# Reading a minibinder's interface with a bacterial pre-16S rRNA nuclease

Let's begin with the starting design, a helical minibinder of 73 residues that lay with its first and third helices against a putative pre-16S rRNA nuclease from bacteria. Every structure and binding outcome here was computed, not measured.

Target sequence: MGRYLGIDNGEKRVGLALSDPLKIIATPFRTLLVHNTNQVIRELDKIIDEQDVELIVVGNPLGMKGQQTVQTKRVMEFTDKLRDIGYKVMLEDERLSSVSAKRVMIEQEIKTGYNKELIDQTAAAIILQQFLDKQSKM

Starting binder sequence: DDDDDEDERAFLLIILNFLREQLELIEASLDEETREQLDYLLDRAEYYIGRGNFPQAFEALREIWEIFREAAQ

Here is the predicted structure of the unmutated complex.
């Protein structure tokens, strides 16, 4: 009985969240600093093995009209590499969720009293929770 | 500045609402003591958000997630 891993893929940081084994709730887990793609993948390999991850859910930052953006294309390339390795990867639409509000705050480079890494992990948790909620309504 | 505070407050309120929704998903499986502890922490986070004490608000939210993780193991 494995867990799901939620990913908020960014240029400088990758936010991670994990589900429980019963796939009911998602919680923040970790943030990876990005040096290059291979380094991120190596760190993900360890996490997937250690946490018994069976499915990866990656946030998909589409434009408000459903168009692909530069960020969308980056996420798609990242997802393709994960699938090439053999991982099961699903995309979760970020357009109409509280993740969209968080992304606006980050893009404005707001100064806050809390760690940017926690913001990334929270975004990953919201993404994964949205996916879990859709699954449970079946 | 005032804009930064309003953005941070808005973000923390999004997290707070998210946690309240998550609690609804698992509260039937929690004992009364744990549920009361979570209610207290949610109220404390809301209080700190309203007062602009964002570090303490975030600490309360983190404690809630730790309890969720233990309950869902």
């Amino acid at each position: 009985m494995g867990r799901y891993l939620g990913i908020d893929n960014g240029e400088k940081r990758v936010g991670l969240a994990l589900s429980d084994p019963l796939k009911i709730i998602a919680t923040p887990f970790r943030t990876l600093l990005v040096h290059n793609t291979n380094q991120v993948i190596r760190e993900l390999d360890k996490i997937i093995d250690e946490q018994d991850v069976e499915l990866i859910v990656v946030g998909n930052p589409l434009g408000m009209k459903g168009q692909q953006t530069v960020q969308t294309k980056r996420v798609m390339e990242f997802t393709d590499k994960l699938r090439d390795i053999g991982y099961k990867v699903m995309l979760e639409d970020e357009r109409l969720s509280s993740v969209s509000a968080k992304r606006v705050m980050i893009e404005q480079e707001i100064k806050t009293g809390y760690n940017k890494e926690l913001i990334d992990q929270t975004a990953a948790a919201i993404i994964l929770q949205q996916f879990l909620d859709k699954q449970s309504k079946m | 500045d005032d804009d930064d505070d309003e953005d941070e407050r808005a973000f923390l309120l999004i997290i707070l609402n998210f946690l309240r929704e998550q609690l609804e998903l698992i509260e039937a499986s929690l004992d009364e003591e744990t549920r009361e502890q979570l209610d207290y922490l949610l109220d404390r986070a809301e209080y700190y958000i309203g007062r602009g004490n964002f570090p303490q608000a975030f600490e309360a939210l983190r404690e809630i997630w730790e309890i969720f993780r233990e309950a869902a193991q």

Along binder helix 1, E8 rested on target Y114, F11 on M105, I15 on T122, and F18 on I126 and Q129. Binder Q22 hydrogen-bonded to target Q129 and the backbone of A26, and joined L25 and I26 around the target's loop residue I25.

On binder helix 3, F58 met target Y114 and L118, while W65 covered T27, P28 and T122. Binder R69 hydrogen-bonded to the backbone of target P28, F68 touched I25, and A72 sat by D20 and I25. This design was our first baseline, meaning the best so far, from which each mutant was made and against which it was judged.

## 1. F11I and E21Y

The first mutant combined F11I and E21Y, and predicted affinity rose. At binder position 11, phenylalanine had leaned on target M105; the smaller isoleucine met Q108 and I119 instead, while binder I14 picked up V104 and M105. Binder E21 had no lasting partner, but tyrosine lay against target D133 and hydrogen-bonded to it.

Swapping a negative charge for a hydrogen-bond donor makes chemical sense beside an aspartate, though we can't divide the credit between the mutations. Both went into the new baseline.

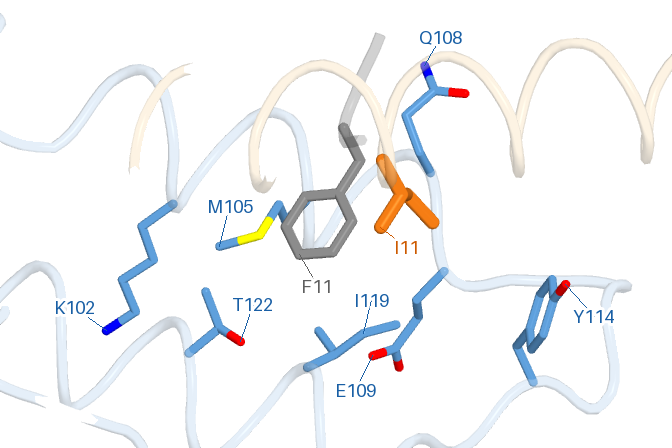
F11I near target M105, Q108 and I119, with the old side chain gray, the new one orange and target residues blue. The close-ups each come from a single predicted structure, whose polar contacts are dashed; the discussion ignores those that don't recur across predictions.

## 2. I15T and R62Q

With I15T and R62Q, predicted affinity stayed about level. Binder I15 by now only grazed target M105 and T122, and the smaller, polar threonine still brushed T122. On helix 3, R62 had no regular partner, and glutamine just reached target L118. Probably little was at stake in either exchange, and the baseline stood.

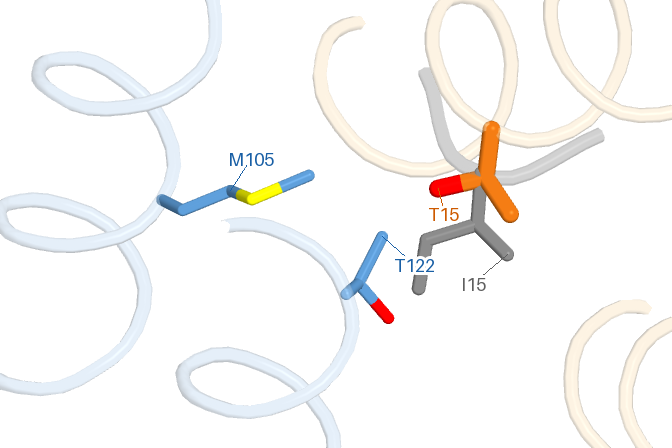
I15T beside target M105 and T122.

## 3. D4E and R69A

Next came D4E and R69A, whose predicted effect was neutral. Binder D4 had skimmed target T112, and the longer glutamate settled against I110. Alanine at 69 gave up arginine's hydrogen bonds to target T27 and the P28 backbone, keeping only a faint touch on T27. Either those bonds were worth little or other changes offset them. Neither mutation was kept.

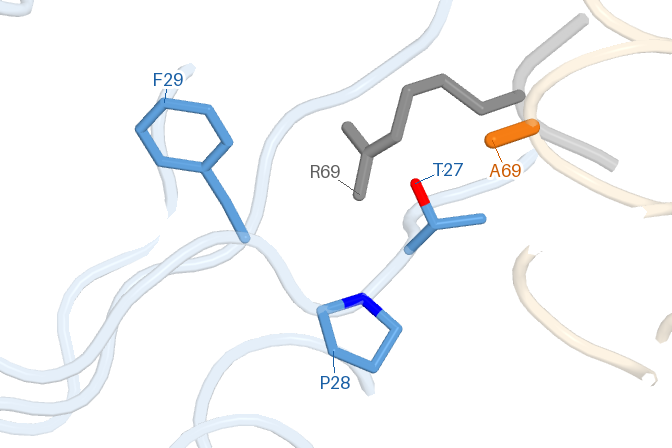
R69A next to target T27, P28 and F29.

## 4. I11P and F68L

The pair I11P and F68L was predicted to diminish binding. Proline at binder position 11 met target M105 in place of Q108 and I119, and nearby D7, E8 and I14 lost contacts too. Leucine at 68 only grazed target I25 and T27, where phenylalanine had rested firmly on I25.

Proline lacks the backbone NH that a helix uses, and leucine offers less surface than a ring, so either could have been responsible. We stayed with the baseline.

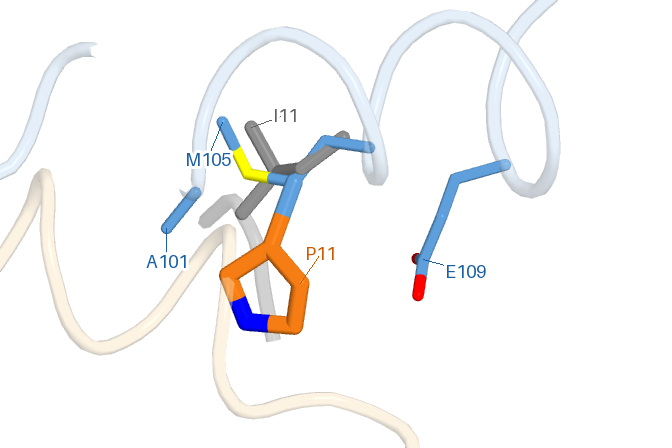
I11P near target A101, M105 and E109, with the old binder overlaid on the new pose.

## 5. E8W

E8W alone left predicted affinity essentially unchanged. The tryptophan kept glutamate's contact with target Y114 and added I106. But binder I11 moved from target Q108 and I119 to K102, and binder D4 came close to the like-charged target E109. The big ring seems to have rearranged this end of the interface without a net benefit, and it was not adopted.

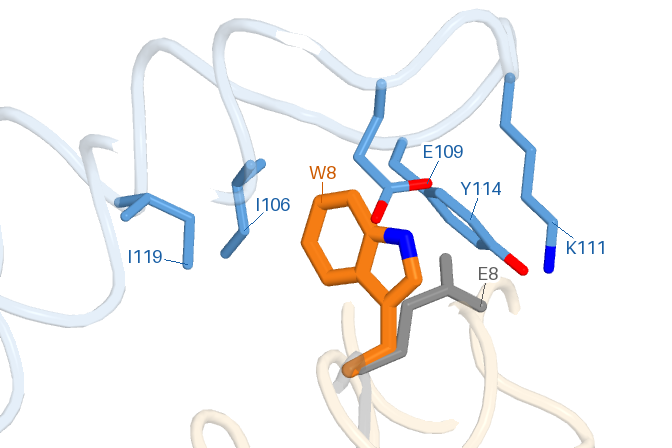
E8W among target I106, E109 and Y114, with the old binder superimposed on the new pose.

## 6. D4A and I11W

For D4A with I11W, predicted affinity was much the same. Binder position 4 remained peripheral, trading a light touch on target T112 for one on K111. Tryptophan at 11 held on to target I119, lost Q108 and reached K102 and T122, while binder D7, E8 and I14 each gave up a partner. So there was apparently room for a large hydrophobic group, but no reward for it. The baseline remained.

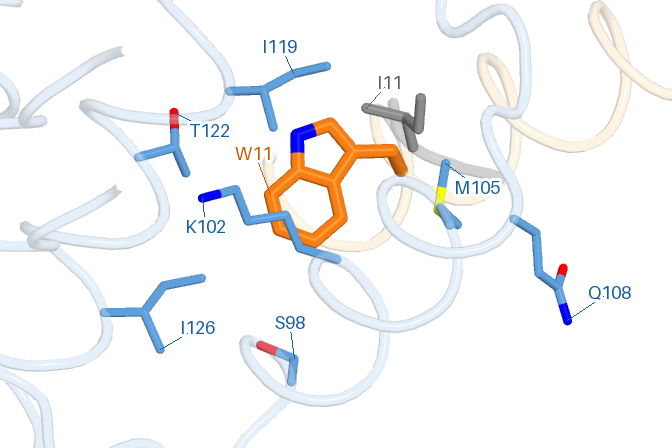
I11W with target K102, Q108, I119 and T122.

## 7. W65R and R69M

When W65R and R69M were made together on helix 3, predicted affinity fell sharply. Binder W65 had spanned target T27, P28 and L118. Arginine kept the last two and hydrogen-bonded to Q121, but let go of T27. Methionine at 69 touched T27 without the old hydrogen bonds.

Recall that mutant 3 lost those same bonds at no evident cost. That points toward W65R, which put a charge on a largely nonpolar patch, although neither mutation was tested alone. Both were dropped.

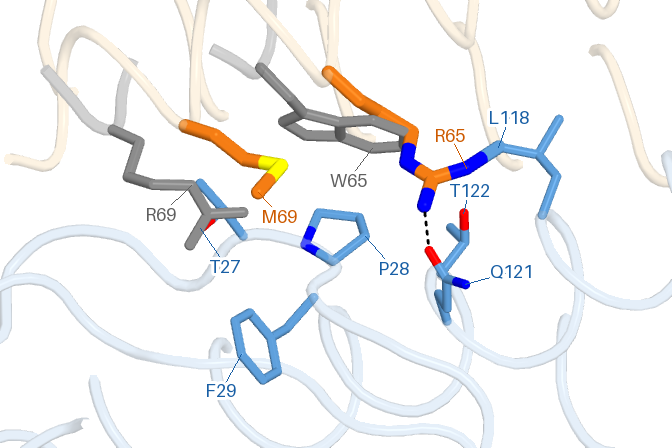
W65R and R69M facing target T27, P28, L118 and Q121.

## 8. A72M

The single mutation A72M was predicted to boost binding. In the baseline, this alanine near the end of binder helix 3 reached only target D20. Methionine kept that contact and extended across I24 and I25, while binder F58 gained target N115.

Here we can credit one mutation. A long, flexible, nonpolar side chain plausibly covered loop isoleucines that alanine had left exposed. This mutant became the baseline.

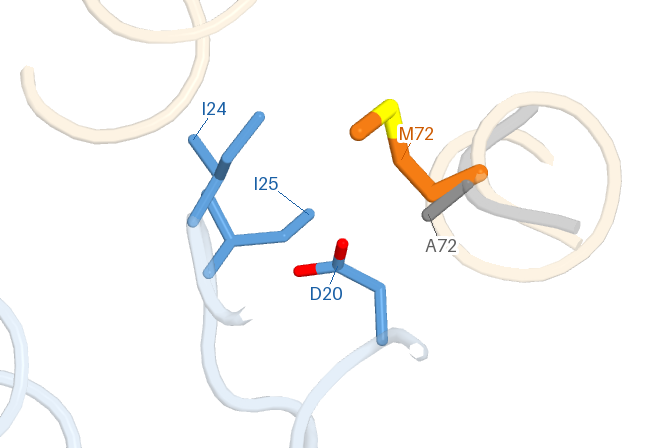
A72M against target D20, I24 and I25.

## 9. R69A

R69A, now on its own, made no appreciable difference to predicted affinity. Arginine had lain along target T27 and hydrogen-bonded to the P28 backbone, whereas alanine hardly reached T27. Notice that a tidy hydrogen bond can be dispensable, perhaps because water serves an exposed backbone about as well. The baseline kept its arginine.

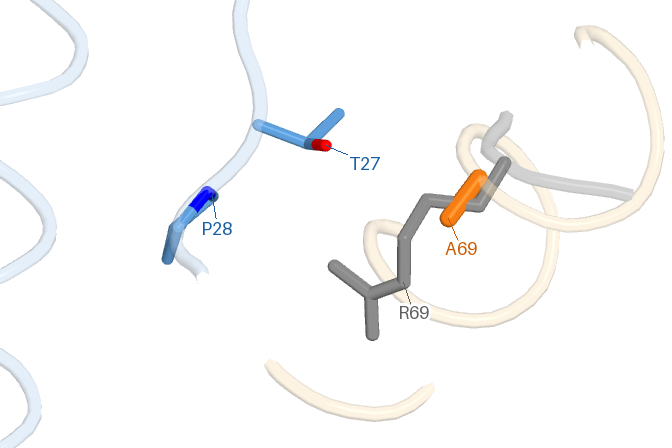
R69A beside target T27 and P28.

## 10. Y21D and M72I

With Y21D and M72I, predicted affinity was lower. Binder Y21 had pressed against and hydrogen-bonded to target D133; aspartate, which would be expected to repel it, found no stable partner. Isoleucine at 72 retained target D20 and I25 but missed I24, perhaps for lack of reach. The whole binder also shifted, so the cause can't be pinned to one site. Neither mutation was carried forward.

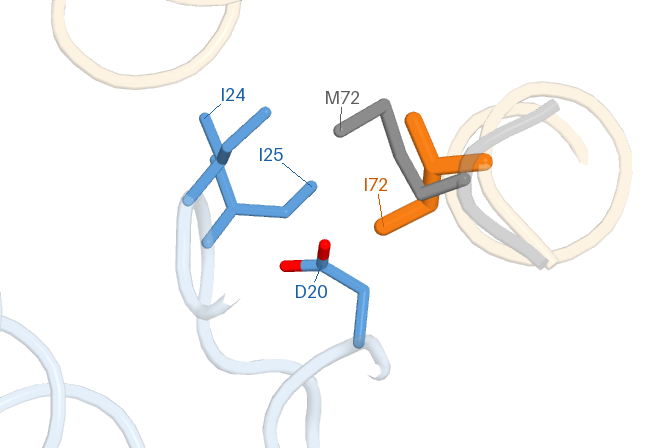
M72I at the target loop containing D20, I24 and I25.

## 11. F18M and M72K

The predicted effect of F18M with M72K was strongly negative. Binder F18 had covered target A125, I126 and Q129, and methionine held only I126. Lysine at 72 stayed by target D20 but lost both I24 and I25, and formed no salt bridge with the aspartate.

A salt bridge did appear between binder D4 and target K111, yet it evidently could not make up for the losses, most likely the nonpolar coverage at these two sites. The baseline was unchanged.

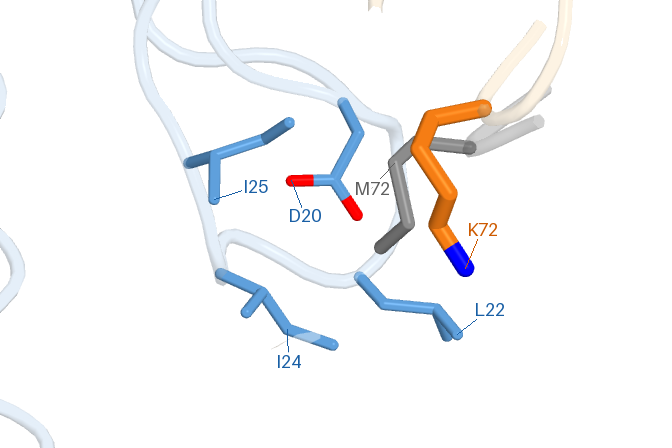
M72K near target D20, I24 and I25.

## 12. I15M and W65F

I15M and W65F came next, and predicted affinity was higher. Where binder I15 had only skimmed the target, methionine settled onto L118 and T122. Phenylalanine at 65 kept target T27 and P28 while releasing those very residues, L118 and T122. Binder F58 also moved from target Y114 and L118 to I119.

It looks like a handover, with the smaller ring leaving space that the longer methionine filled from the other helix. That is an inference about the pair, and both entered the baseline.

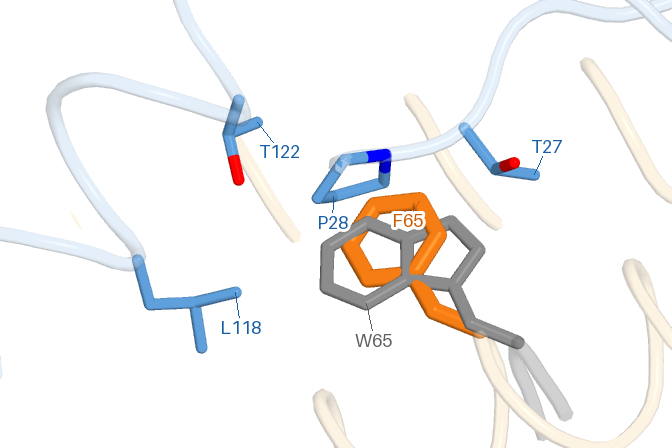
W65F with target T27, P28, L118 and T122.

## 13. Y21V and R69M

Under Y21V and R69M, predicted affinity fell steeply. Valine, short and with no side-chain donor, lost binder Y21's hold on target D133. Methionine at 69 exchanged the P28 backbone bond for contact with target T27. The binder shifted, with F65 losing target T27 and M72 losing I24.

Since alanine was tolerated at 69, losing tyrosine is the natural suspect. But both mutants containing R69M fared badly, so methionine may have carried its own penalty. We kept the baseline.

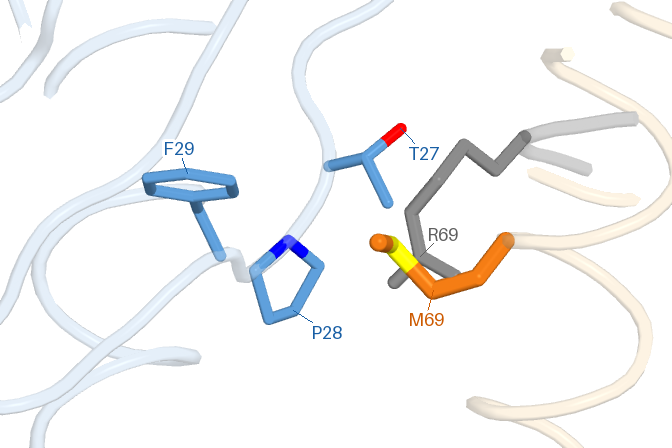
R69M alongside target T27, P28 and F29.

## 14. M15W and F18G

M15W with F18G was predicted to diminish binding severely. Binder M15 had rested on target L118 and T122, and F18 on A125, I126 and Q129. The mutant could not be placed reliably, so we have no new contacts to read. Tryptophan may have crowded the site, while glycine removed a broad ring and may have loosened the helix. Both mutations were set aside.

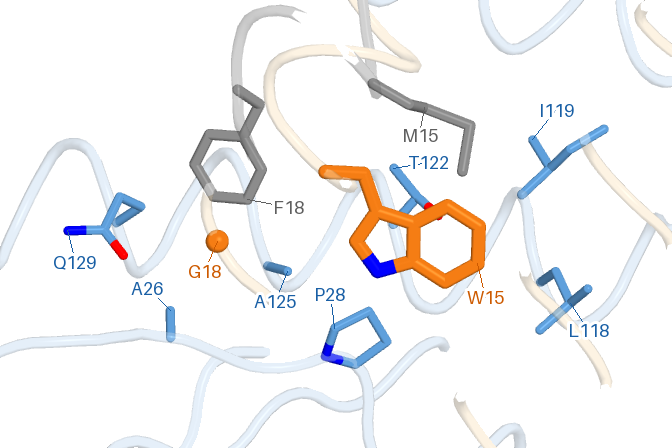
M15W and F18G, shown with target L118, T122, A125 and Q129.

## 15. Q22M

For Q22M alone, the predicted effect was negative. Methionine preserved the contact with target I25 but could not reproduce glutamine's hydrogen bonds to Q129 and the A26 backbone. Compare this with binder position 69: here the bonds did seem to matter, perhaps because the amide tied together two separate parts of the target. Glutamine stayed.

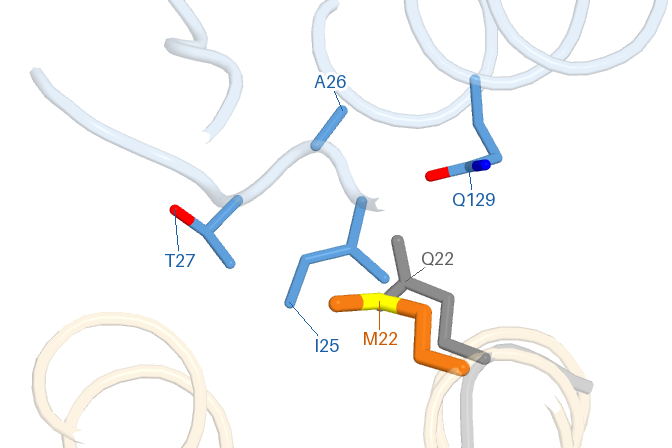
Q22M among target I25, A26 and Q129.

## 16. R62H

With R62H, predicted affinity held steady. Binder R62 now lay against target L118, and histidine did likewise, suggesting that this contact did not depend on arginine's charge or length. The baseline was retained.

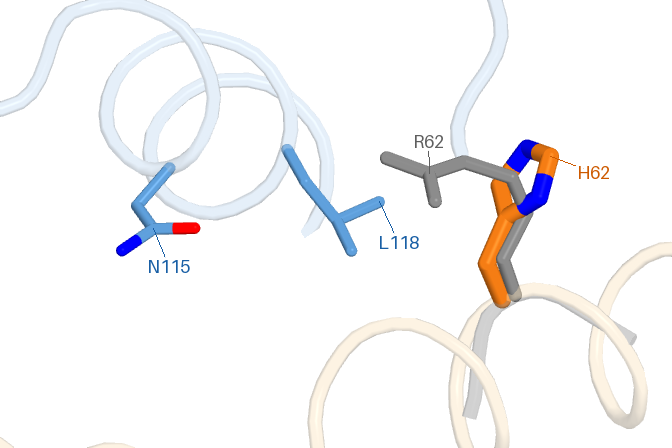
R62H near target N115 and L118.

## What the predictions favor

The best design overall was mutant 12, carrying F11I, I15M, E21Y, W65F and A72M. Its predicted affinity was far higher than the starting design's, and its interface was modelled with confidence.

Final binder sequence: DDDDDEDERAILLIMLNFLRYQLELIEASLDEETREQLDYLLDRAEYYIGRGNFPQAFEALREIFEIFREAMQ

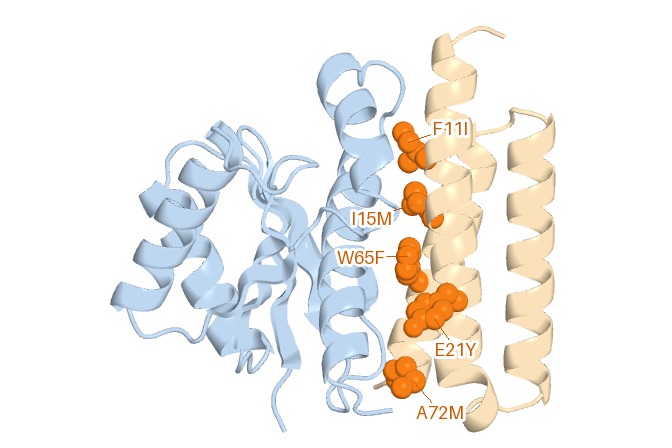
The final complex, with the target pale blue, the binder pale orange and side chains that differ from the start as orange spheres.

So what does this target want? The predictions favor nonpolar coverage of its helical face, with binder I11 and F58 at target I119, M15 on L118 and T122, and an aromatic F18 across A125, I126 and Q129. They also favor a ring at binder position 65 over target T27 and P28. Around the target's I24 and I25 loop, binder L25, I26 and F68 supplied hydrophobic surface, and the long methionine at 72 gave the one gain traceable to a single mutation.

Among polar contacts, the predictions favor glutamine at binder position 22, bridging target A26 and Q129, and probably tyrosine at 21, facing D133. Binder positions 4, 8 and 62 looked permissive, and 69 tolerated alanine.

They argue against giving up Q22's hydrogen bonds. More tentatively, since these mutations came in pairs, they disfavor proline at 11, smaller or nonaromatic residues at 18, 21 and 68, positive charges at 65 and 72, and perhaps tryptophan at 15 and methionine at 69.